The starting design is a 93-residue minibinder that sits against a fimbrial protein from Enterobacter, pairing two of its β-strands edge to edge with strands of the target.

Target sequence: MLTVTFSGTADSQNPELFAIEAVTDSASGLAMGIYDSNGQRIAPGETSSGVMLKPGQTSVELDFFARYVTVMDSVRVGNANVVVTFMVNYS

Starting binder sequence: LNIKLVARFFLRIEEDGKLTLVGTKVELPDFKLESYEESEDGKKVTFTFKDEDGNTVTVEIEEIEDDEDDEDDENRIKFRIRITLTPPKKKKQ

The two are predicted to dock like this:
């Protein structure tokens, strides 16, 4: 079974989202949401559902989706960098 | 086999409020980066890593268009992150 644990800095306004890096010229009012292929949001520190390898399967694909989500009344322009750690575990 | 993949997404909010994926950096400890490919339109990047045992990890990051969701606060860039894990071929050498 393969699972993915997502690590990163939680947004202060919405802890289910990944925070934009706080650097000079950073945008504000946005955070990144990560979602599994079923549309379920995966918060920082959460683990995705497992994927079973079938007998004879040579490779496995893990799909996730990301989008920015507004977390404040207004959005400022700037760099919107996000760091996400994917920890993939075989079991 | 436990794989720790660190992805850094570089995005910029343009002057008209549009988000653009400027770049992506992917690090995979204990793996060697074999190739990096970027599509002609810059919307898809593919990292291919291999370890000494022949395990291959491919990370594809592709911008995808939202359908008809026109809500300004929620109408942001959307992208797919695909991680493909391929075990080594049978070794006899």
């Amino acid at each position: 079974m393969l699972t993915v644990t997502f690590s990163g800095t939680a947004d202060s306004q919405n802890p289910e989202l990944f925070a934009i890096e706080a650097v000079t010229d950073s945008a504000s009012g946005l955070a990144m949401g990560i979602y599994d292929s079923n549309g379920q949001r995966i918060a920082p520190g959460e683990t995705s559902s497992g994927v079973m390898l079938k007998p004879g399967q040579t490779s496995v694909e893990l799909d996730f989706f990301a989008r920015y989500v507004t977390v404040m009344d207004s959005v400022r322009v700037g760099n919107a960098n996000v760091v996400v750690t994917f920890m993939v575990n075989y079991s | 086999l436990n794989i720790k993949l660190v992805a850094r997404f570089f995005l910029r909010i343009e002057e008209d409020g549009k988000l653009t994926l400027v770049g992506t950096k992917v690090e995979l400890p204990d793996f060697k980066l074999e190739s990096y490919e970027e599509s002609e339109d810059g919307k898809k990047v593919t990292f291919t890593f291999k370890d000494e045992d022949g395990n291959t990890v491919t990370v594809e990051i592709e911008e995808i268009e939202d359908d008809e969701d026109d809500e300004d606060d929620e109408n942001r860039i959307k992208f797919r992150i695909r991680i493909t894990l391929t075990p080594p071929k049978k070794k006899k050498q």

All structures and outcomes here are computed rather than measured, so read every effect on binding as a prediction.

The binder's first strand and its leading residue, Leu1 through Ile13, form a ladder of backbone hydrogen bonds with the target from Tyr90 back to Gly78. Its sixth strand pairs with the target from Ala66 back to Val60. Nonpolar side chains from both strands, Leu5, Ala7, Ile81 and Ile83, gather around target Phe86. Each edit below is made to the binder, in the best version so far, called the working design.

## Positions 14, 79 and 83

What happens with Glu14→Val/Phe79→Tyr/Ile83→Arg?

This design comes out far behind in the prediction. Originally, binder Glu14 grazes target Val77, Phe79 rests against target Ala66, and Ile83 meets target Phe86. The edited binder cannot be placed reliably, so its contacts are unknown. Burying a charged arginine among nonpolar side chains is a plausible cause, though the edits are not tested separately.

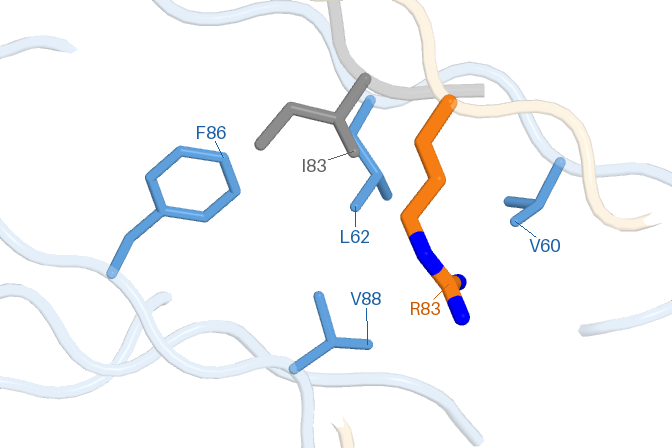
Binder Ile83→Arg, with the old side chain gray, the new one orange, and target Val60, Leu62, Phe86 and Val88 blue. Here and below, any dashes link polar atoms that lie close in one sampled model; the description keeps to bonds found in a majority of the models.

## Charge at position 76

Does the charge reversal Arg76→Glu matter?

The prediction puts it about level with the working design, and it is not kept. This binder loop arginine only brushes target Tyr68, and glutamate makes similarly faint contact with target Arg67 and Tyr68. Opposite charges are now close, but no salt bridge appears.

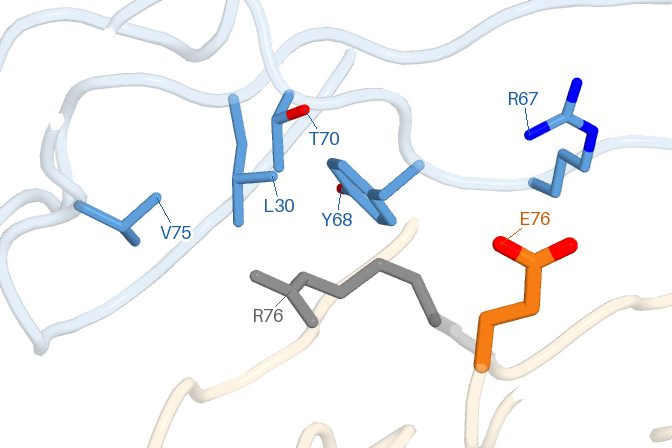
Binder Arg76→Glu near target Arg67, Tyr68 and Thr70.

## Positions 2, 7 and 81

How does Asn2→Tyr/Ala7→Phe/Ile81→Val fare?

It comes out behind in the prediction, and the binder shifts on the target. Binder position 2 stays peripheral. Phe7 still contacts target Phe86 but lacks alanine's backbone bond to target Val84. Val81 bonds to target Leu62 instead of Phe64 and loses isoleucine's packing against target Phe64 and Phe86.

New contacts form, including binder Leu11 with target Met32, while binder Leu1, Leu5 and Phe9 lose theirs with target Tyr90, Phe86 and Met32, respectively. Redistributing bulk around target Phe86 may upset the strand pairing.

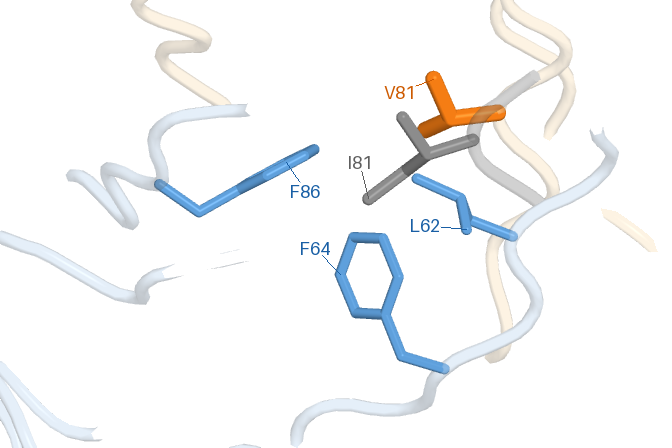
Binder Ile81→Val with target Leu62, Phe64 and Phe86, the old binder overlaid on the new pose.

## Valine at position 76

What does the nonpolar replacement Arg76→Val do?

The predicted standing hardly moves, so arginine stays. A glancing contact with target Tyr68 gives way to one with target Arg67. Positive, negative and nonpolar side chains all fare alike here, suggesting that this loop position contributes little.

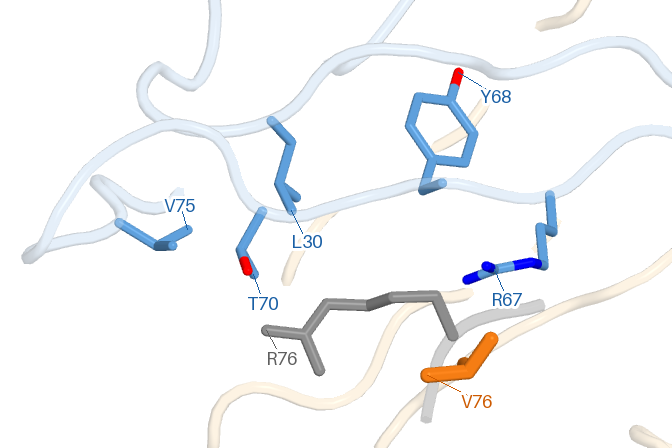
Binder Arg76→Val near target Arg67, Tyr68 and Val75.

## Positions 10, 12 and 81

Each edit in Phe10→Trp/Arg12→Lys/Ile81→Leu stays within a chemical family; what is the result?

The design falls far behind in the prediction. Binder Trp10 lies against target Asn81 as phenylalanine does. Lys12, however, loses arginine's hydrogen bond to target Asn79 and merely skims target Gly78. Leu81 keeps the backbone bond to target Phe64 and the contact with target Phe86, but no longer packs against the former.

Arginine's broad hydrogen-bonding group and isoleucine's branching near the backbone may both matter, although no single edit can be blamed.

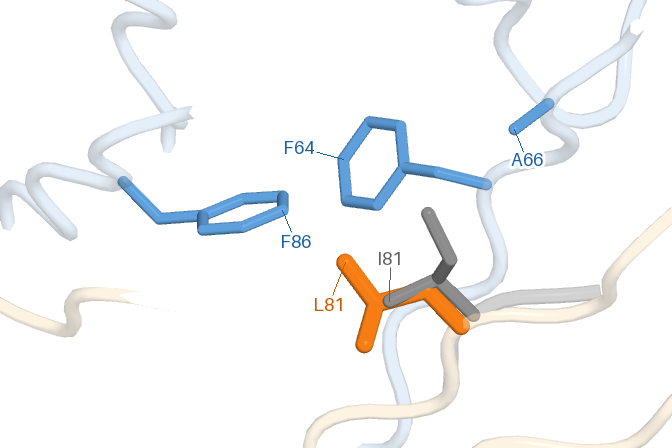
Binder Ile81→Leu among target Phe64, Ala66 and Phe86.

## Position 4

Does Lys4→Arg change the picture?

It comes out roughly even in the prediction and is not carried forward. Both long, positive side chains lie against target Thr85, and arginine finds no new partner for its extra hydrogen-bond donors.

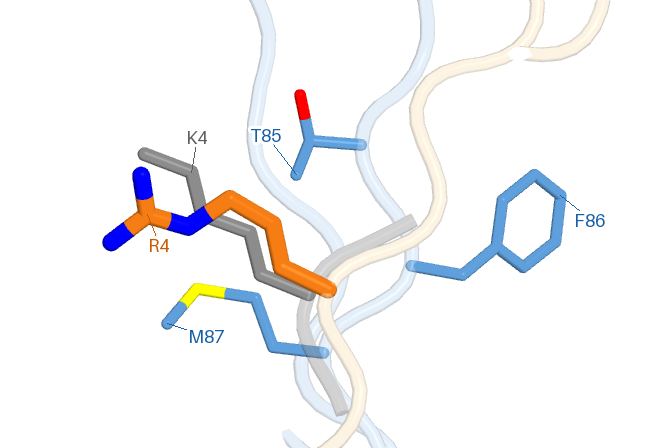
Binder Lys4→Arg beside target Thr85, Phe86 and Met87.

## Position 87

What follows from Pro87→Leu, just past the sixth strand?

The prediction is close to a tie, and the working design stands. Proline rests against target Thr58. Leucine, which has the backbone NH that proline lacks, forms a backbone hydrogen bond with that residue and reaches target Tyr90. Binder Asn2 also gains a hydrogen bond to target Asn89, and binder Lys89 meets target Thr58. The contacts do not explain why these additions bring no advantage.

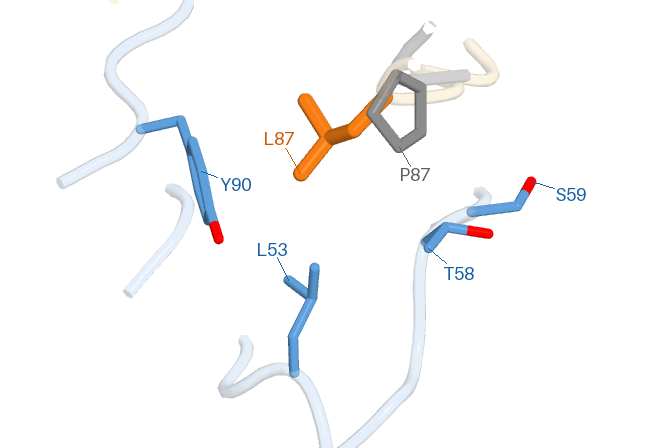
Binder Pro87→Leu with target Leu53, Thr58, Ser59 and Tyr90.

## Position 83

How does the isomer swap Ile83→Leu compare?

It lands neither ahead nor behind in the prediction and is set aside. Leucine keeps the backbone bond to target Leu62 but gives up the contact with target Phe86, while binder Leu1 loses its bond to target Tyr90. Those contacts appear dispensable while the rest of the pairing holds.

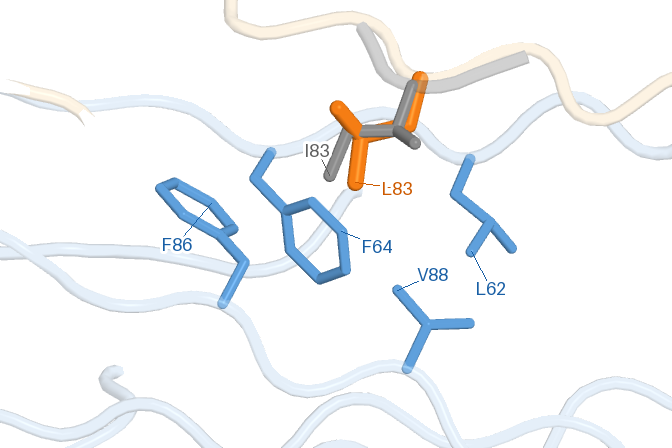
Binder Ile83→Leu among target Leu62, Phe64, Phe86 and Val88.

## Methionine at position 5

What is the effect of Leu5→Met?

The two versions come out about level in the prediction, so leucine remains. Methionine preserves both the backbone bond and the side-chain contact with target Phe86. A flexible nonpolar chain apparently suits this aromatic neighbor as well as a branched one.

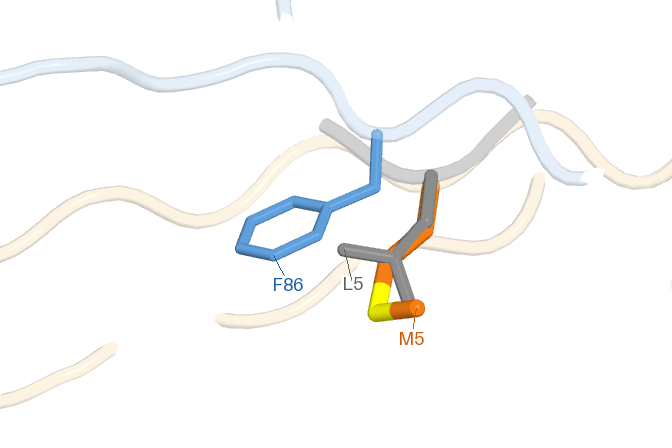
Binder Leu5→Met beside target Phe86.

## Positions 10, 13 and 82

Where does Phe10→Ala/Ile13→Val/Arg82→Phe land?

In the prediction it ends up far behind, with no trustworthy placement on the target. In the working design, binder Phe10 covers target Asn81, Ile13 nestles against target Ala27, Leu30 and Val77, and Arg82 forms salt bridges with target Glu61 and Asp63. Phenylalanine cannot supply those bridges, and alanine offers much less surface than a ring. Either loss could matter, but the combined edits leave the cause open.

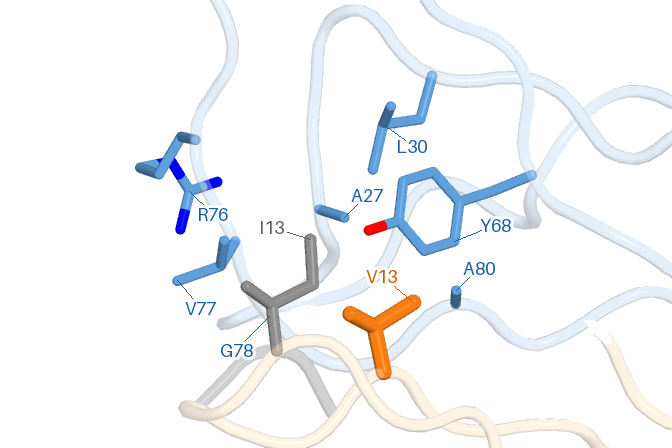
Binder Ile13→Val with target Ala27, Leu30, Tyr68 and Val77.

## Position 1

Does Leu1→Met make a difference at the start of the chain?

The predicted outcome is essentially unchanged, and the edit is not kept. Methionine retains the backbone bond to target Tyr90 and adds packing against it. Chain ends are often mobile, which may limit the value of that contact.

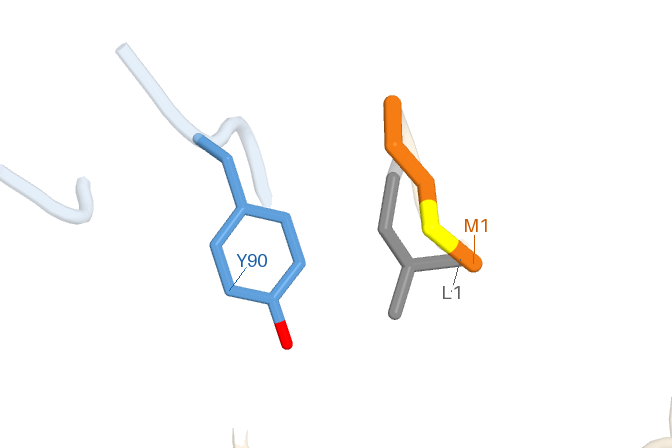
Binder Leu1→Met beside target Tyr90.

## Positions 3, 6 and 7

What comes of Ile3→Met/Val6→Ala/Ala7→Leu?

This design runs about even in the prediction and does not replace the working design. Binder Met3 keeps the backbone bond to target Val88 and adds side-chain contact there. Ala6, like valine, has little contact with the target. Leu7 maintains both the bond to target Val84 and the contact with target Phe86, so position 7 can hold more than alanine, at least alongside these edits.

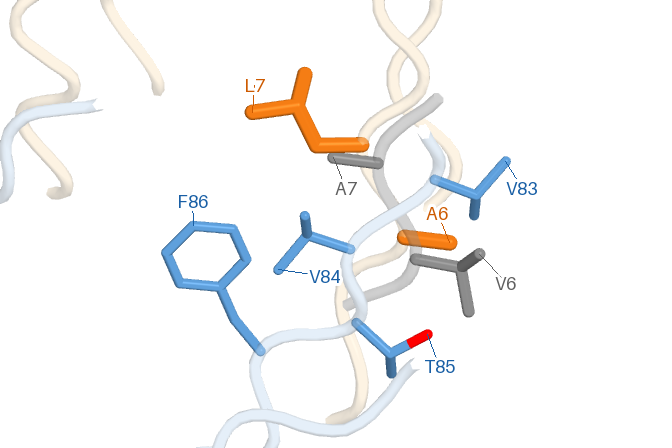
Binder Val6→Ala/Ala7→Leu along target Val83, Val84, Thr85 and Phe86.

## Alanine at position 5

What happens when Leu5→Ala shortens the side chain?

Little changes in the prediction, and leucine is retained. Alanine still bonds to and touches target Phe86. Nearby, binder Ile83 gains contact with target Phe64 as binder Ile81 leaves target Phe86. With leucine, methionine and alanine all comparable, backbone pairing seems to matter more here than size.

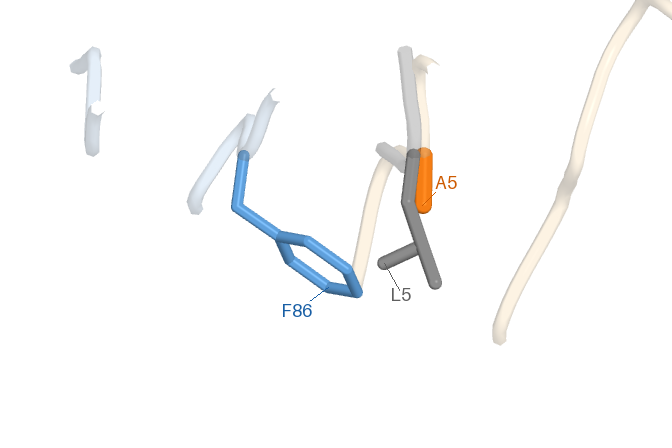
Binder Leu5→Ala beside target Phe86.

## Position 74

How does the shorter acid in Glu74→Asp fare?

It comes out on a par with the working design in the prediction and is not adopted. Glutamate makes a hydrogen bond involving backbone with target Arg67, whereas aspartate has no consistent target contact. That loop interaction therefore seems to count for little.

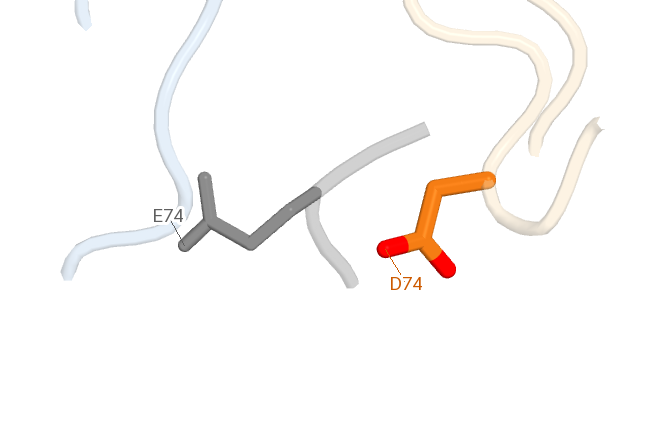
Binder Glu74→Asp, with the old binder overlaid on the new pose and no target residue near enough to draw.

## Position 78

What does Lys78→Val do in the sixth strand?

Neither version pulls ahead in the prediction, so the starting sequence is still the working design. Valine, a good strand former, keeps the contact with target Arg67 and adds target Phe65, while binder Leu1 loses its backbone bond to target Tyr90. These changes may offset each other, or each may be minor.

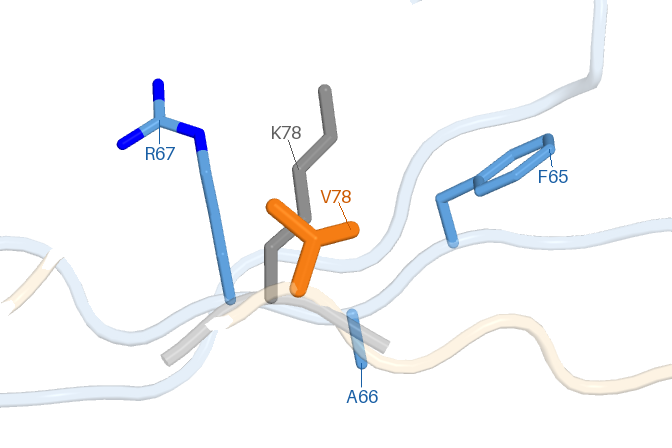
Binder Lys78→Val beside target Phe65, Ala66 and Arg67.

## Position 13

What does Ile13→Val do on its own?

It comes out ahead in the prediction and becomes the working design. Valine, one carbon smaller, keeps the backbone bond to target Gly78 and the contacts with target Ala27 and Val77, but no longer reaches target Leu30. A lost contact does not itself explain the gain; perhaps the smaller side chain settles more easily against the target's loops.

This result also suggests that the setback with Phe10→Ala/Ile13→Val/Arg82→Phe stems from one or both of the other edits, or from the combination.

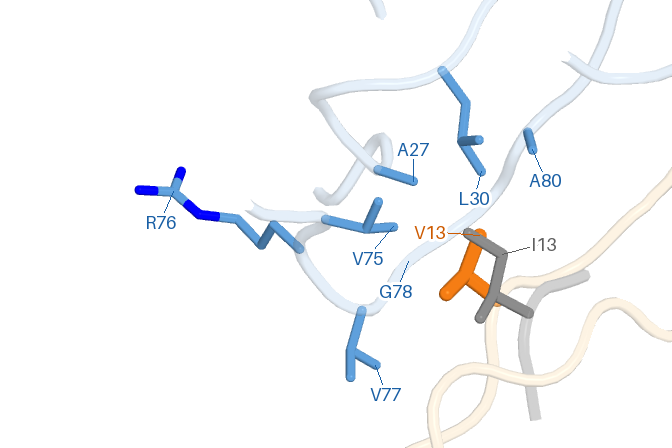
Binder Ile13→Val with target Ala27, Leu30, Val75, Val77 and Gly78.

## Positions 11, 78 and 79

With binder Val13 in place, how does Leu11→Ala/Lys78→His/Phe79→Leu compare?

The prediction places it ahead, and all three edits join the working design. Binder Ala11 preserves leucine's contacts with target Tyr68 and Ala80 and its hydrogen bonds to target Ala80 and Asn81. His78 contacts target Arg67, whereas lysine in the preceding working design also reaches target Phe65. Leu79 bonds to and rests against target Ala66 just as phenylalanine does.

The new packing lies elsewhere: binder Ile77 meets target Tyr68, and binder Phe9 regains its starting contact with target Val84. Less bulk at positions 11 and 79 may let these neighbors settle closer, but no edit can be credited individually.

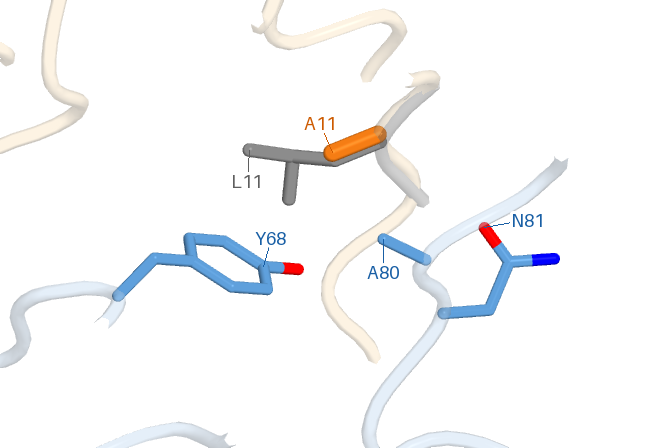
Binder Leu11→Ala with target Tyr68, Ala80 and Asn81.

## Position 80

Does Arg80→Lys alter the outcome?

It comes out about level in the prediction, so arginine stays. Either side chain lies against target Phe65. Binder Ile77 gains a backbone bond to target Tyr68 and binder Arg82 loses its packing against target Asp63, with no evident net effect.

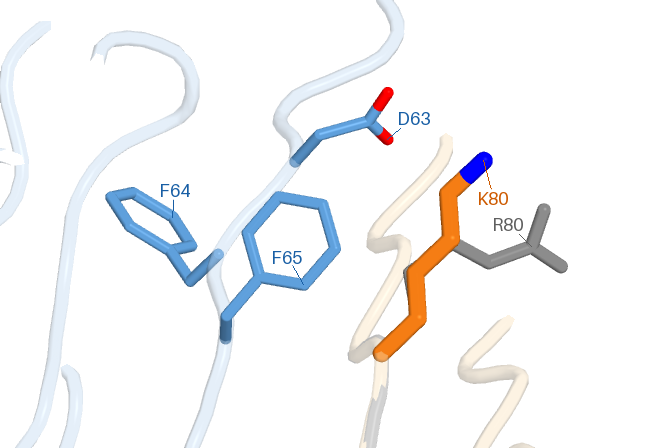
Binder Arg80→Lys beside target Asp63, Phe64 and Phe65.

## What this target wants

The best design overall carries Leu11→Ala/Ile13→Val/Lys78→His/Phe79→Leu. It comes out ahead of the starting design in the prediction, and its interface is modeled with confidence.

Final binder sequence: LNIKLVARFFARVEEDGKLTLVGTKVELPDFKLESYEESEDGKKVTFTFKDEDGNTVTVEIEEIEDDEDDEDDENRIHLRIRITLTPPKKKKQ

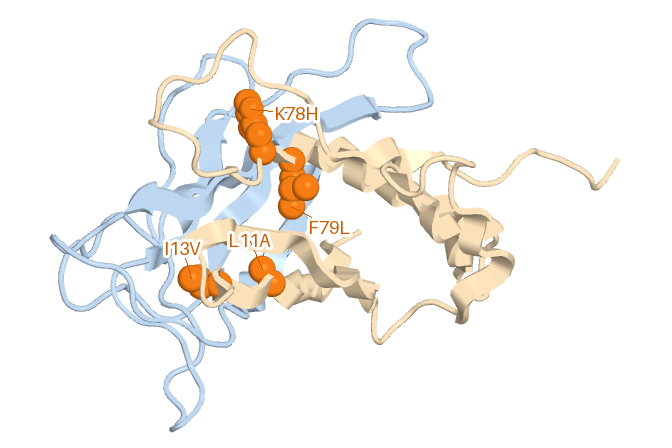
The whole final complex, with the target pale blue, the binder pale orange, and side chains that differ from the start as orange spheres.

The predictions favor a binder that keeps both strands in register. Binder positions 3, 5, 7, 9, 11 and 13 pair with the target from Val88 to Gly78, and positions 79, 81, 83 and 85 with the target from Ala66 to Val60. Nonpolar side chains suit these positions, including Phe9 against target Met32 and Val84. Modest size is favored at one end of the interface: valine at 13 and, as a set with histidine at 78, alanine at 11 and leucine at 79. Around target Phe86, binder position 5 accepts alanine, leucine or methionine, 7 accepts alanine or leucine, and 83 accepts isoleucine or leucine.

The predictions also favor keeping binder Ile81 by target Phe86, Phe10 by target Asn81, Arg12 by target Asn79, and Arg82 by target Glu61 and Asp63, while avoiding a charge at position 83 or an aromatic ring at 7. These cautions are less certain, since each rests on edits made in combination. Extra contacts at binder positions 1 and 87, and edits to loop positions 74 and 76, bring no predicted benefit, so the fit of the paired strands appears to matter more than added contact at the edges.